Side-chain swaps in an antibody against a clostridial tetratricopeptide repeat protein

The target was a tetratricopeptide repeat protein from Clostridium, or possibly one domain of it: MEKLILDNELSKVIHDLMHESNKEYNEGKYDKVIEILKKAWLKLPNPKENYSESYHLAQSICEAYILINNFEEAKKWSNEFSRCATFRIDSGERYFLAAKVLFGLERFDMAQKYFAVANKMSDGRCFEDEDDKYINFFKKSIIKD

The starting binder was an antibody Fv with these heavy and light variable domains: VH: QVQLQESGPGLVAPSQSLSITCTVSGFFFKIPRNNWVRQPPGKGLEWLGMIFGKDKTRYNSALKSRLSISKDNSKSQVFLKMNSLHTDDTARYYCAREEGYIMQYWGQGTTVTVSS VL: DIVLTQSPASLSASVGETVTITCRASGNVRHSLAWYQQKQGKSPQLLVYYVSNLLDGVPSRFSGSGSGTQYSLKINSLQPDDFGSYYCQHNYGLTTFGGGTKLEIK

Predicted starting complex, target first:
Amino acid sequence: MEKLILDNELSKVIHDLMHESNKEYNEGKYDKVIEILKKAWLKLPNPKENYSESYHLAQSICEAYILINNFEEAKKWSNEFSRCATFRIDSGERYFLAAKVLFGLERFDMAQKYFAVANKMSDGRCFEDEDDKYINFFKKSIIKD
Amino acid sequence: QVQLQESGPGLVAPSQSLSITCTVSGFFFKIPRNNWVRQPPGKGLEWLGMIFGKDKTRYNSALKSRLSISKDNSKSQVFLKMNSLHTDDTARYYCAREEGYIMQYWGQGTTVTVSS
Amino acid sequence: DIVLTQSPASLSASVGETVTITCRASGNVRHSLAWYQQKQGKSPQLLVYYVSNLLDGVPSRFSGSGSGTQYSLKINSLQPDDFGSYYCQHNYGLTTFGGGTKLEIK
């Protein structure tokens, strides 16, 4: 995949929107986060997936949907995330995000499988930045086999 | 484009404390896994510590008693504090952001001189 | 703590030569070993991650290899831009850098 770089003006606009969303995120206003990030997503030139920003935007939109328990929309954005910026280092982040969505959808058999892939790719580091419910689920699921 | 900018005091007296701020441009719900690395003049790289997850930290075992790393997600900033400075703490101090658990993005560093 | 021992500490070579830098770990780093280049006055730059994967944009004349406790960075057909310092690094558990290898023009 060819990496494309935003021009300076568009880069500033998109990154200002992304920074603005951090304030709303820290205040727990996740619906507002989604609104702002989708605005930034729409400003990405096509093909959107060739820009590093697409990776961060899709991931963050998906995570915000998880936080408001909208797992159907989260699923769509986890699929989008998996196609974004495949030139980046991949240590299982795509599988881990999809696993969190599957966990929220209560598709536990698939969630366990996706967590296992992410765990192997990251040497367990994928769980270190996350809510303990995911690692607790994973540990219990491998014990019960 | 990811950019990291370190901001520190430049010159500090021995026995005082060092405080350095790393501003991480770009988007993050929470600041990504961030590391601090220093390099004394003419010497190699020395890892100091990192912050990850909510507020979890790890430190270089030899320096742990003098180090504190913290962050402010709303300002996209990571902070390094080092107490009880010695002249041997003179170095260029870098912050580095991980991608895929690997320090891919580095600031230009800031030089701190510990001298009377 | 895992200690990384690089050798040689310094190396002189001519443009067009092939050089190999080694990194020995005191314990198992699994595949969490990376190589960095640092040119004089610049920040370190990632070259190789997970032992053998080249970061996008790194010339194919660079290659990483190794397993267990023995790792190598090989640079074929040295170019003027390749002179500088090289560091191995692991982050299985704590993070540690090797002592560095200074690659100088002969």
């Amino acid at each position: 995949m060819e990496k494309l770089i935003l021009d300076n003006e568009l880069s500033k606009v998109i990154h200002d929107l992304m920074h603005e969303s951090n304030k709303e995120y820290n205040e727990g206003k996740y619906d507002k986060v989604i609104e702002i990030l989708k605005k930034a997503w729409l400003k990405l030139p096509n093909p959107k997936e060739n820009y590093s920003e697409s990776y961060h935007l899709a991931q963050s939109i998906c995570e915000a949907y998880i936080l408001i328990n909208n797992f159907e929309e989260a699923k769509k954005w986890s699929n989008e995330f998996s196609r974004c910026a495949t030139f980046r280092i991949d240590s299982g982040e795509r599988y881990f995000l999809a696993a969190k969505v599957l966990f929220g959808l209560e598709r536990f058999d698939m969630a366990q499988k996706y967590f296992a892939v992410a765990n192997k790719m990251s040497d367990g580091r994928c769980f270190e930045d996350e809510d303990d419910k995911y690692i607790n689920f994973f540990k219990k699921s491998i014990i019960k086999d | 484009q990811v950019q990291l900018q370190e901001s520190g005091p430049g010159l500090v007296a021995p026995s005082q404390s060092l405080s350095i701020t790393c501003t991480v441009s770009g988007f993050f719900f929470k600041i990504p896994r961030n590391n601090w690395v220093r390099q004394p003049p003419g010497k190699g790289l020395e890892w100091l510590g990192m912050i990850f997850g909510k507020d979890k930290t790890r430190y270089n075992s030899a320096l742990k008693s003098r180090l504190s790393i913290s962050k402010d997600n709303s300002k996209s900033q990571v902070f390094l504090k080092m107490n009880s400075l010695h002249t041997d703490d003179t170095a260029r101090y870098y912050c580095a952001r991980e991608e895929g658990y690997i320090m891919q993005y580095w600031g230009q560093g800031t030089t701190v001189t510990v001298s009377s | 703590d895992i200690v990384l021992t690089q050798s040689p500490a310094s190396l002189s070579a001519s443009v067009g030569e092939t050089v190999t830098i080694t990194c020995r770990a005191s314990g198992n780093v699994r595949h969490s070993l990376a190589w960095y280049q640092q040119k004089q006055g610049k920040s370190p730059q990632l070259l190789v991650y997970y032992v053998s994967n080249l970061l996008d944009g790194v010339p194919s004349r660079f290659s990483g290899s190794g397993s267990g406790t023995q790792y190598s960075l090989k640079i074929n057909s040295l170019q003027p831009d390749d002179f500088g310092s090289y560091y191995c690094q692991h982050n299985y558990g704590l993070t540690t850098f090797g002592g560095g290898t200074k690659l100088e023009i002969k």

The site combined a helical patch around target Met18, Tyr25, Val33, Leu37 and Ser60, a loop carrying Arg88, Ile89 and Ser91, and a charged stretch from Lys120 to Asp129. Binder residues are labelled heavy or light and numbered sequentially along each chain; unlabelled residues belong to the target. All structures and binding outcomes here were computed, and none was measured experimentally. Each trial made one swap in the template, the best design up to that point.

In trial 1, grafting heavy I102V onto the template left its predicted grip on the target about the same. Heavy Ile102, in CDR-H3, rested against Ile89, whereas valine, one carbon shorter, only grazed it. Close packing at this spot apparently mattered little, perhaps because light Tyr49 and light Leu55 also covered Ile89. The swap was not kept.

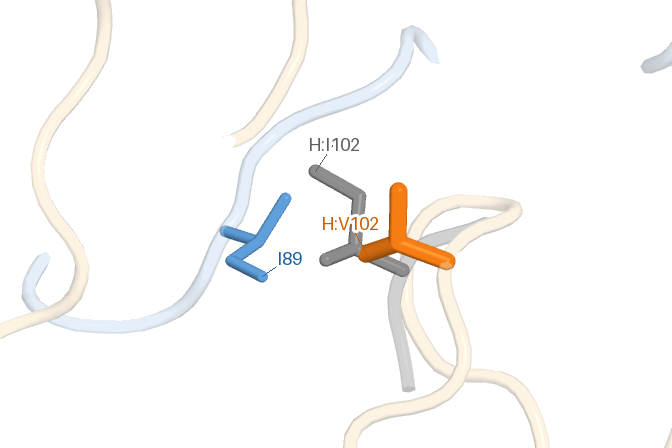
Heavy I102V beside target Ile89, with the old side chain in gray, the new one in orange and target residues in blue. These views use one predicted model apiece and draw its polar contacts as dashes; only those that persist from model to model count as bonds in the text.

In trial 2, heavy Y101F left the antibody an about equally good binder in the prediction. Heavy Tyr101, also in CDR-H3, lay against Ser91, Ser122 and Arg125 and hydrogen-bonded to the Cys126 backbone. Phenylalanine lost that bond but kept the packing and extended it to Cys126, suggesting that the hydroxyl was dispensable. Tyrosine stayed.

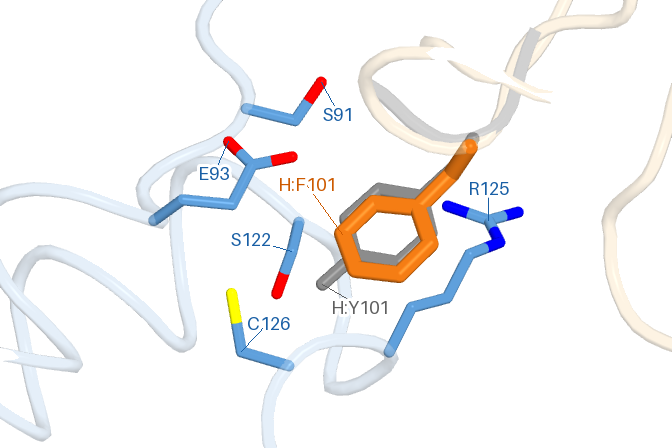
Heavy Y101F among target Ser91, Glu93, Ser122, Arg125 and Cys126.

For predicted binding, heavy F29T in trial 3 was inconsequential. Heavy Phe29, in CDR-H1, nestled among Tyr25, Val33, Leu37 and Ser60 on the helical patch, while the much smaller threonine touched Met18 instead. Giving up so much hydrophobic contact would ordinarily carry a cost, and the contacts did not explain its absence. The template was unchanged.

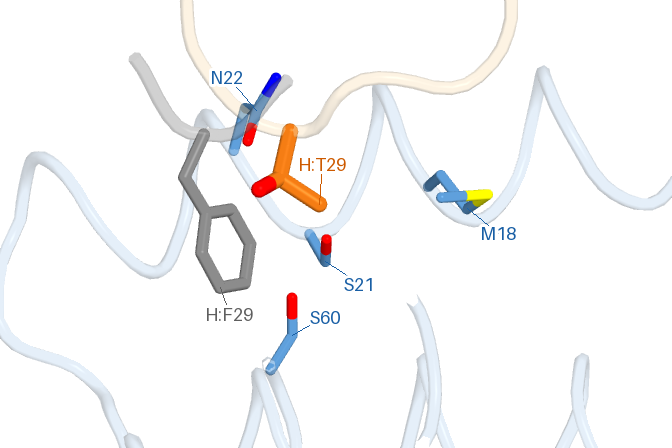
Heavy F29T near target Met18, Ser21, Asn22 and Ser60, with the old binder overlaid on the new pose.

The heavy Y101E mutant of trial 4 was expected to bind far less avidly than the template. Glutamate formed a salt bridge with Arg125 but abandoned the ring's contacts with Ser91, Ser122 and Cys126. Heavy Gly100 also lost its hydrogen bond to Ser91, and light Tyr50 took over from light Leu55 against Ile89. Since phenylalanine had been tolerated, the position probably needed a broad, uncharged surface, for which a salt bridge was no substitute. The swap was discarded.

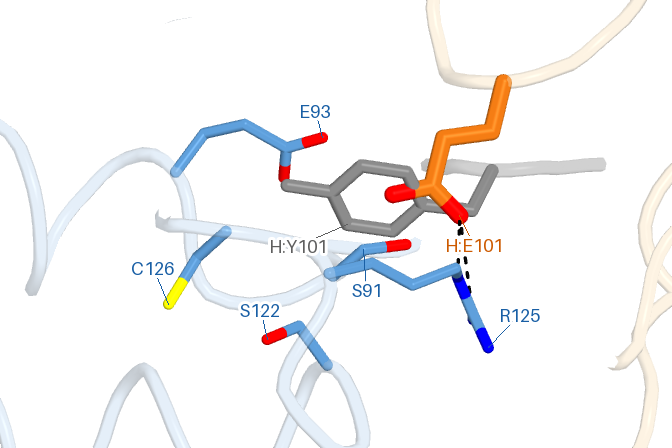
Heavy Y101E among target Ser91, Glu93, Ser122, Arg125 and Cys126.

Introducing heavy F28Q in trial 5 left the modelled grip essentially unchanged. In this CDR-H1 position, phenylalanine and glutamine alike hydrogen-bonded to Asn22 through their backbone. A main-chain bond can survive a change of side chain, which may explain the tolerance. Phenylalanine was retained.

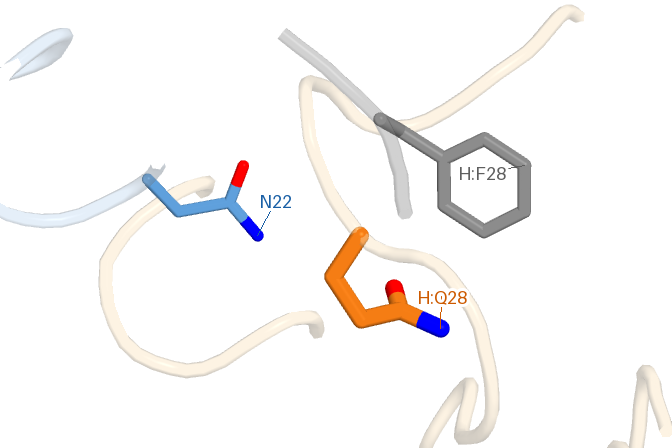
Heavy F28Q beside target Asn22.

In trial 6, heavy G100Y made the antibody a weaker predicted binder. The backbone of heavy Gly100, in CDR-H3, had hydrogen-bonded to Ser91; tyrosine lost this bond and leaned on Ile89. Light Arg30 gained contact with Asp123, but heavy Tyr101 lost its bond to Cys126, light Asn91 its backbone bond to Arg125, and light Leu55 its contact with Ile89. Glycine allows close approach and unusual backbone angles, so a bulky replacement plausibly disturbed the loop and its neighbors. Glycine stayed.

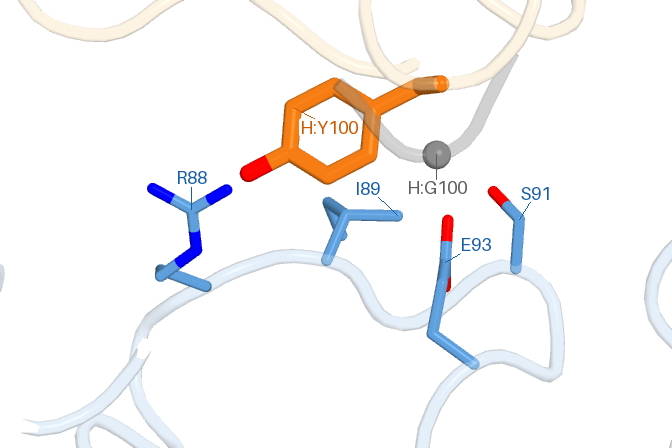
Heavy G100Y near target Arg88, Ile89, Ser91 and Glu93.

Heavy E99L, in trial 7, had little consequence for computed binding. Heavy Glu99 of CDR-H3 both lay against Arg88 and formed a salt bridge with it, and leucine preserved only the packing. Salt bridges often yield little net energy because both charges must shed water, and that may have applied here. The swap was not adopted.

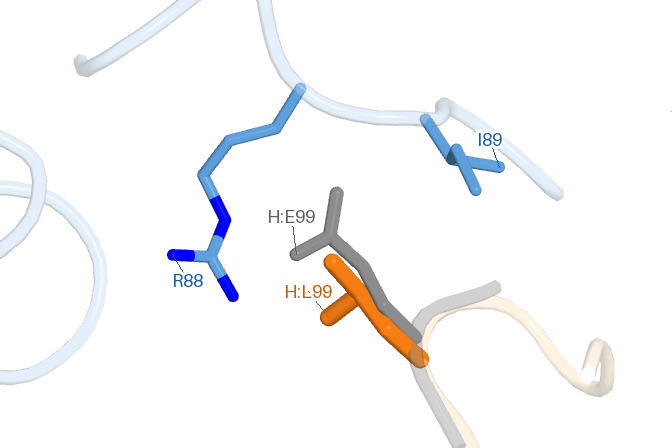
Heavy E99L beside target Arg88 and Ile89.

The heavy F29L mutant of trial 8 was predicted to bind much as the template did. Leucine kept the ring's contacts with Tyr25 and Ser60, lost those with Val33 and Leu37, and added a backbone hydrogen bond to Asn22. Together with threonine, it suggested that filling this hydrophobic patch from position 29 was optional. The template stood.

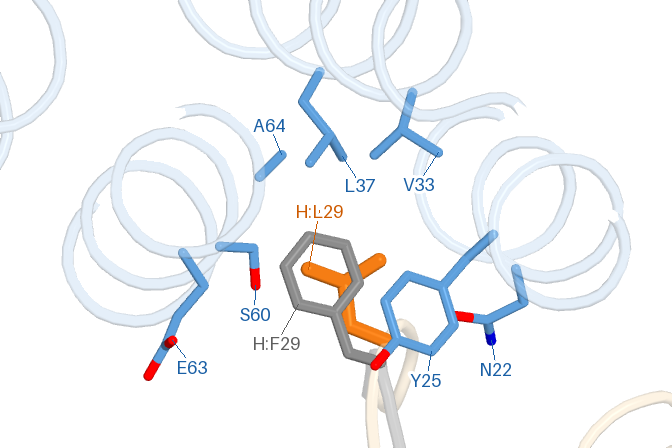
Heavy F29L near target Asn22, Tyr25, Val33, Leu37 and Ser60.

Grafting heavy F52L onto the template in trial 9 improved its predicted grip. Both side chains at this CDR-H2 position lay against Glu128, so the differences appeared elsewhere. Heavy Lys54 gained packing and a backbone hydrogen bond with Asp129, and heavy Phe29 reached Asn22, while heavy Arg33 lost its packing and salt bridge with Asp129. The smaller leucine may have let CDR-H2 settle more snugly against the acidic stretch. This design became the template.

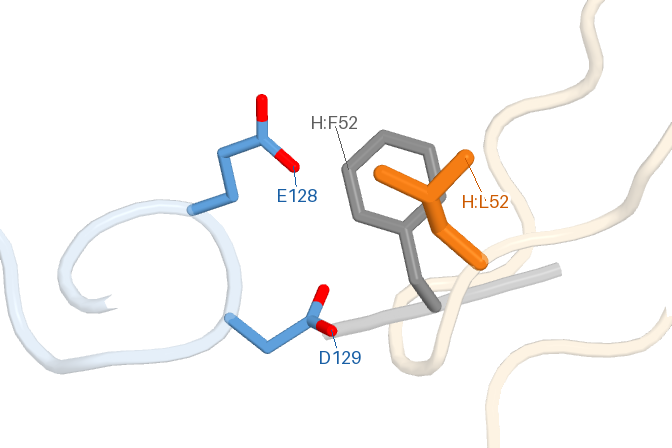
Heavy F52L beside target Glu128 and Asp129.

In trial 10, heavy F29H left the antibody about as good a binder, by prediction, as the new template. Histidine still touched Asn22 and Tyr25, gave up Val33 and Ser60, and hydrogen-bonded to Ser21 and, through its backbone, to Asn22. Small, aliphatic and polar aromatic replacements had now all been tolerated, implying a permissive position. The swap was set aside.

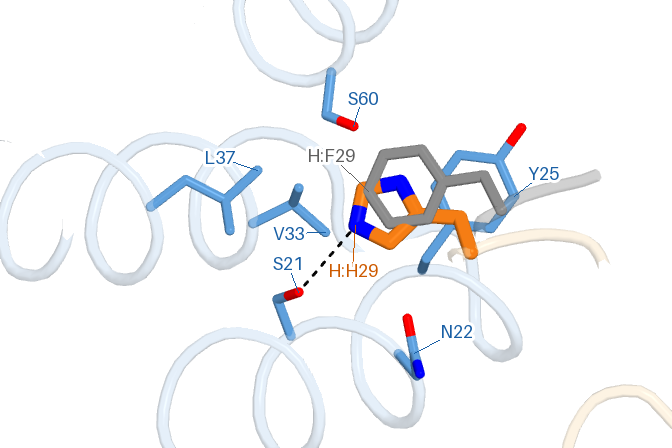
Heavy F29H near target Ser21, Asn22, Tyr25, Val33 and Ser60.

For modelled binding, heavy Y101F in trial 11 was inconsequential on this template too. Here tyrosine already lacked its bond to Cys126, and phenylalanine matched its packing against Ser91, Ser122 and Arg125 while adding Cys126. Heavy Phe29 left Asn22, light Tyr50 lost a bond to the Met121 backbone, and heavy Arg97 was no longer near the like-charged Arg88. Again the ring appeared to be what counted, and tyrosine remained.

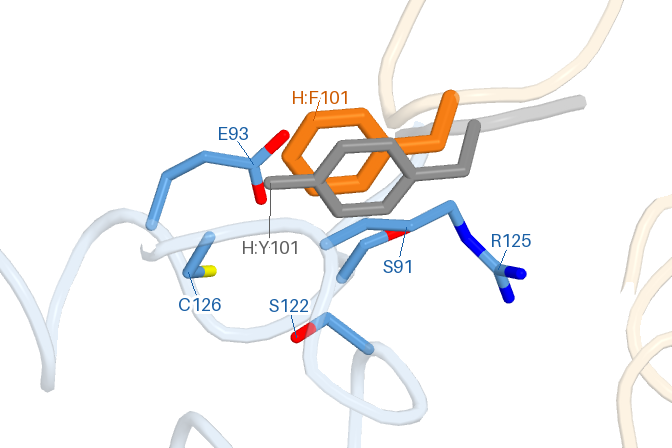
Heavy Y101F among target Ser91, Glu93, Ser122, Arg125 and Cys126.

The heavy G53R mutant of trial 12 was expected to bind about as avidly as the template. Arginine kept the backbone hydrogen bond from this CDR-H2 position to Asp129, added packing and a bond to that residue's backbone, and formed a salt bridge with Glu130. Heavy Leu52, however, lost contact with Glu128. That loss, or the cost of immobilizing a long side chain, may have offset the gains. The swap was not carried forward.

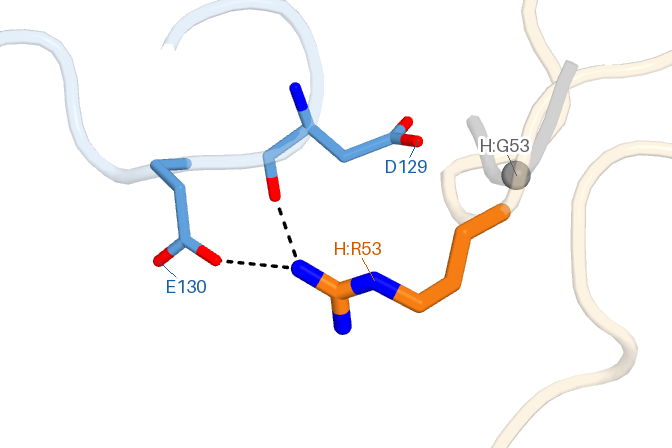
Heavy G53R beside target Asp129 and Glu130.

Placing light Y50L in the template in trial 13 loosened its predicted grip. Light Tyr50, in CDR-L2, lay against Ser91 and hydrogen-bonded to it and to the Met121 backbone. Leucine, shorter and without a hydroxyl, merely brushed Met121 and Arg125. Farther away, heavy Phe28 and heavy Phe29 lost contacts with Asn22, although heavy Arg33 regained its salt bridge with Asp129. Losing the hold on Ser91 was a likely cause, but the trial could not separate ring from hydroxyl. Tyrosine was kept.

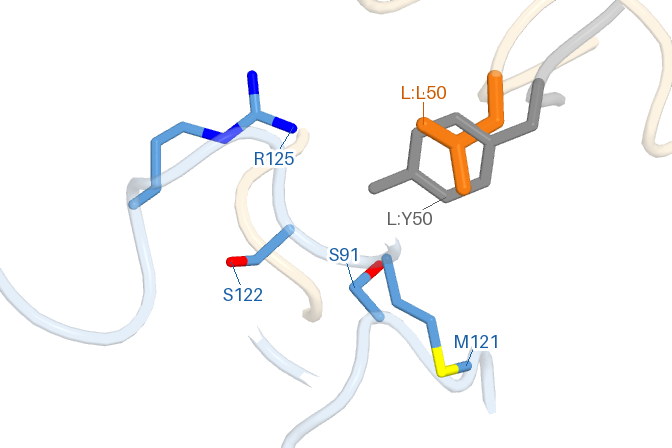
Light Y50L near target Ser91, Met121, Ser122 and Arg125.

In trial 14, heavy F28Y left the antibody a comparable binder in the model. The backbone bond to Asn22 gave way to packing against His15 and Met18, and heavy Arg97 was again clear of Arg88. As with glutamine, the result suggested that CDR-H1 had several similarly good ways to meet the helices. The template did not change.

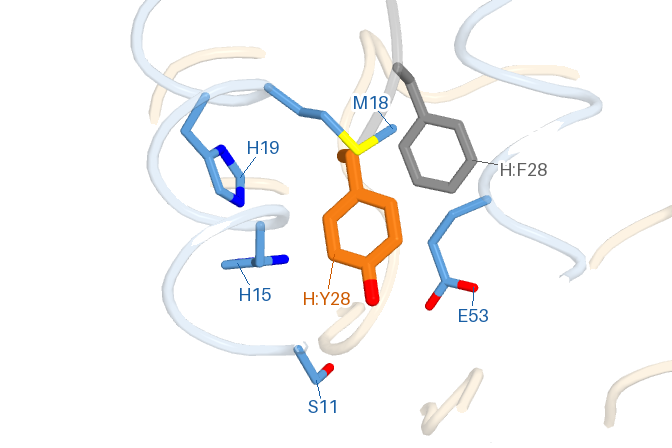
Heavy F28Y near target His15, Met18 and His19, with the old binder overlaid on the new pose.

For predicted binding, light Y49E in trial 15 was harmful. This framework position touched Ile89 whether it held tyrosine or glutamate, but a carboxylate is a poor partner for a hydrocarbon side chain, which probably contributed. Heavy Lys54 also lost its hold on Asp129 and heavy Phe29 its contact with Asn22, while the salt bridge from heavy Arg33 to Asp129 returned. The swap was rejected.

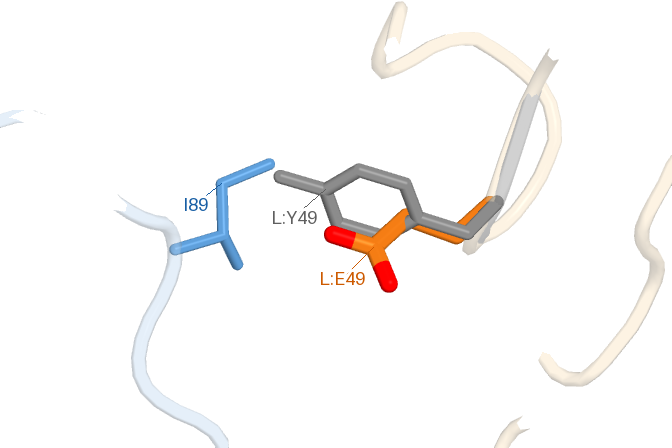
Light Y49E beside target Ile89, with the old binder overlaid on the new pose.

The heavy K54N mutant of trial 16 was predicted to bind more avidly than the template. Heavy Lys54, in CDR-H2, had lain against Asp129 and Glu130 and bonded to the Glu130 backbone, without forming a salt bridge. Asparagine kept the main-chain bond to Asp129 and bonded to the Glu128 backbone instead, while light Tyr50 lost its bond to Met121. A short amide may have suited the target's backbone better than a flexible lysine whose charge went unpaired. The swap was kept.

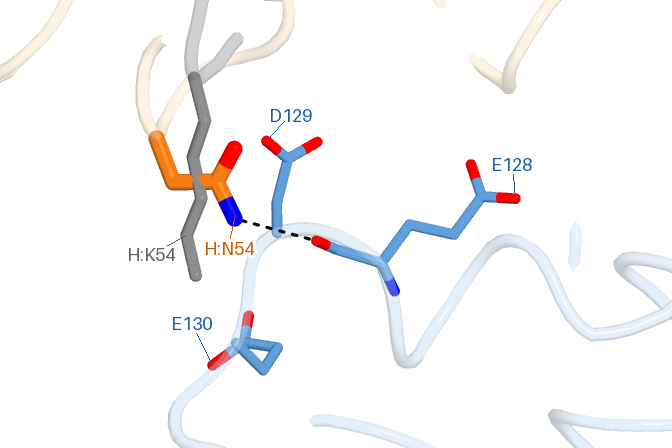
Heavy K54N beside target Glu128, Asp129 and Glu130.

The best design carried heavy F52L and heavy K54N, and was predicted to bind better than the start, with a confidently modelled interface: VH: QVQLQESGPGLVAPSQSLSITCTVSGFFFKIPRNNWVRQPPGKGLEWLGMILGNDKTRYNSALKSRLSISKDNSKSQVFLKMNSLHTDDTARYYCAREEGYIMQYWGQGTTVTVSS VL: DIVLTQSPASLSASVGETVTITCRASGNVRHSLAWYQQKQGKSPQLLVYYVSNLLDGVPSRFSGSGSGTQYSLKINSLQPDDFGSYYCQHNYGLTTFGGGTKLEIK

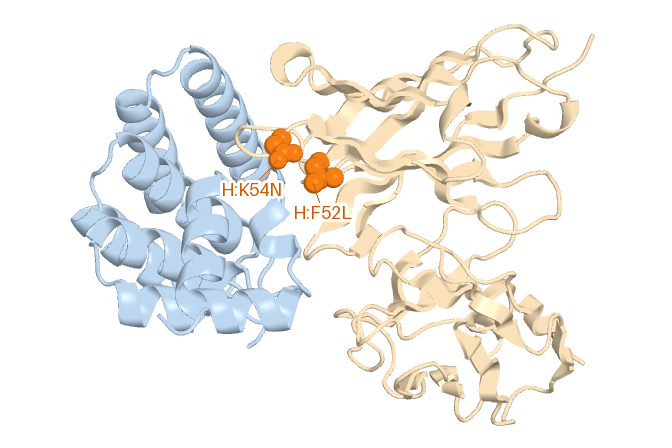
The final complex, with the target in pale blue, the binder in pale orange and the side chains that differ from the start as orange spheres.

The predictions favored a core around target Ile89, Ser91 and Arg125, built from an aromatic ring at heavy 101, glycine at heavy 100 and tyrosines at light 49 and 50. They disfavored glutamate at heavy 101 or light 49, a bulky ring at heavy 100 and leucine at light 50. Along Glu128 and Asp129 they preferred more compact side chains, leucine at heavy 52 and asparagine at heavy 54. Heavy Arg33 and heavy Arg58 supplied salt bridges there in the final model, though neither was varied.

Heavy 28 and 29 tolerated varied side chains, even though both phenylalanines lay against the helical patch in the final model, and heavy 53, 99 and 102 each accepted the replacement tried. New salt bridges brought no predicted gain. Overall, the predictions favored preserving the aromatic core and its glycine while refining the fit of CDR-H2 to the target's acidic stretch.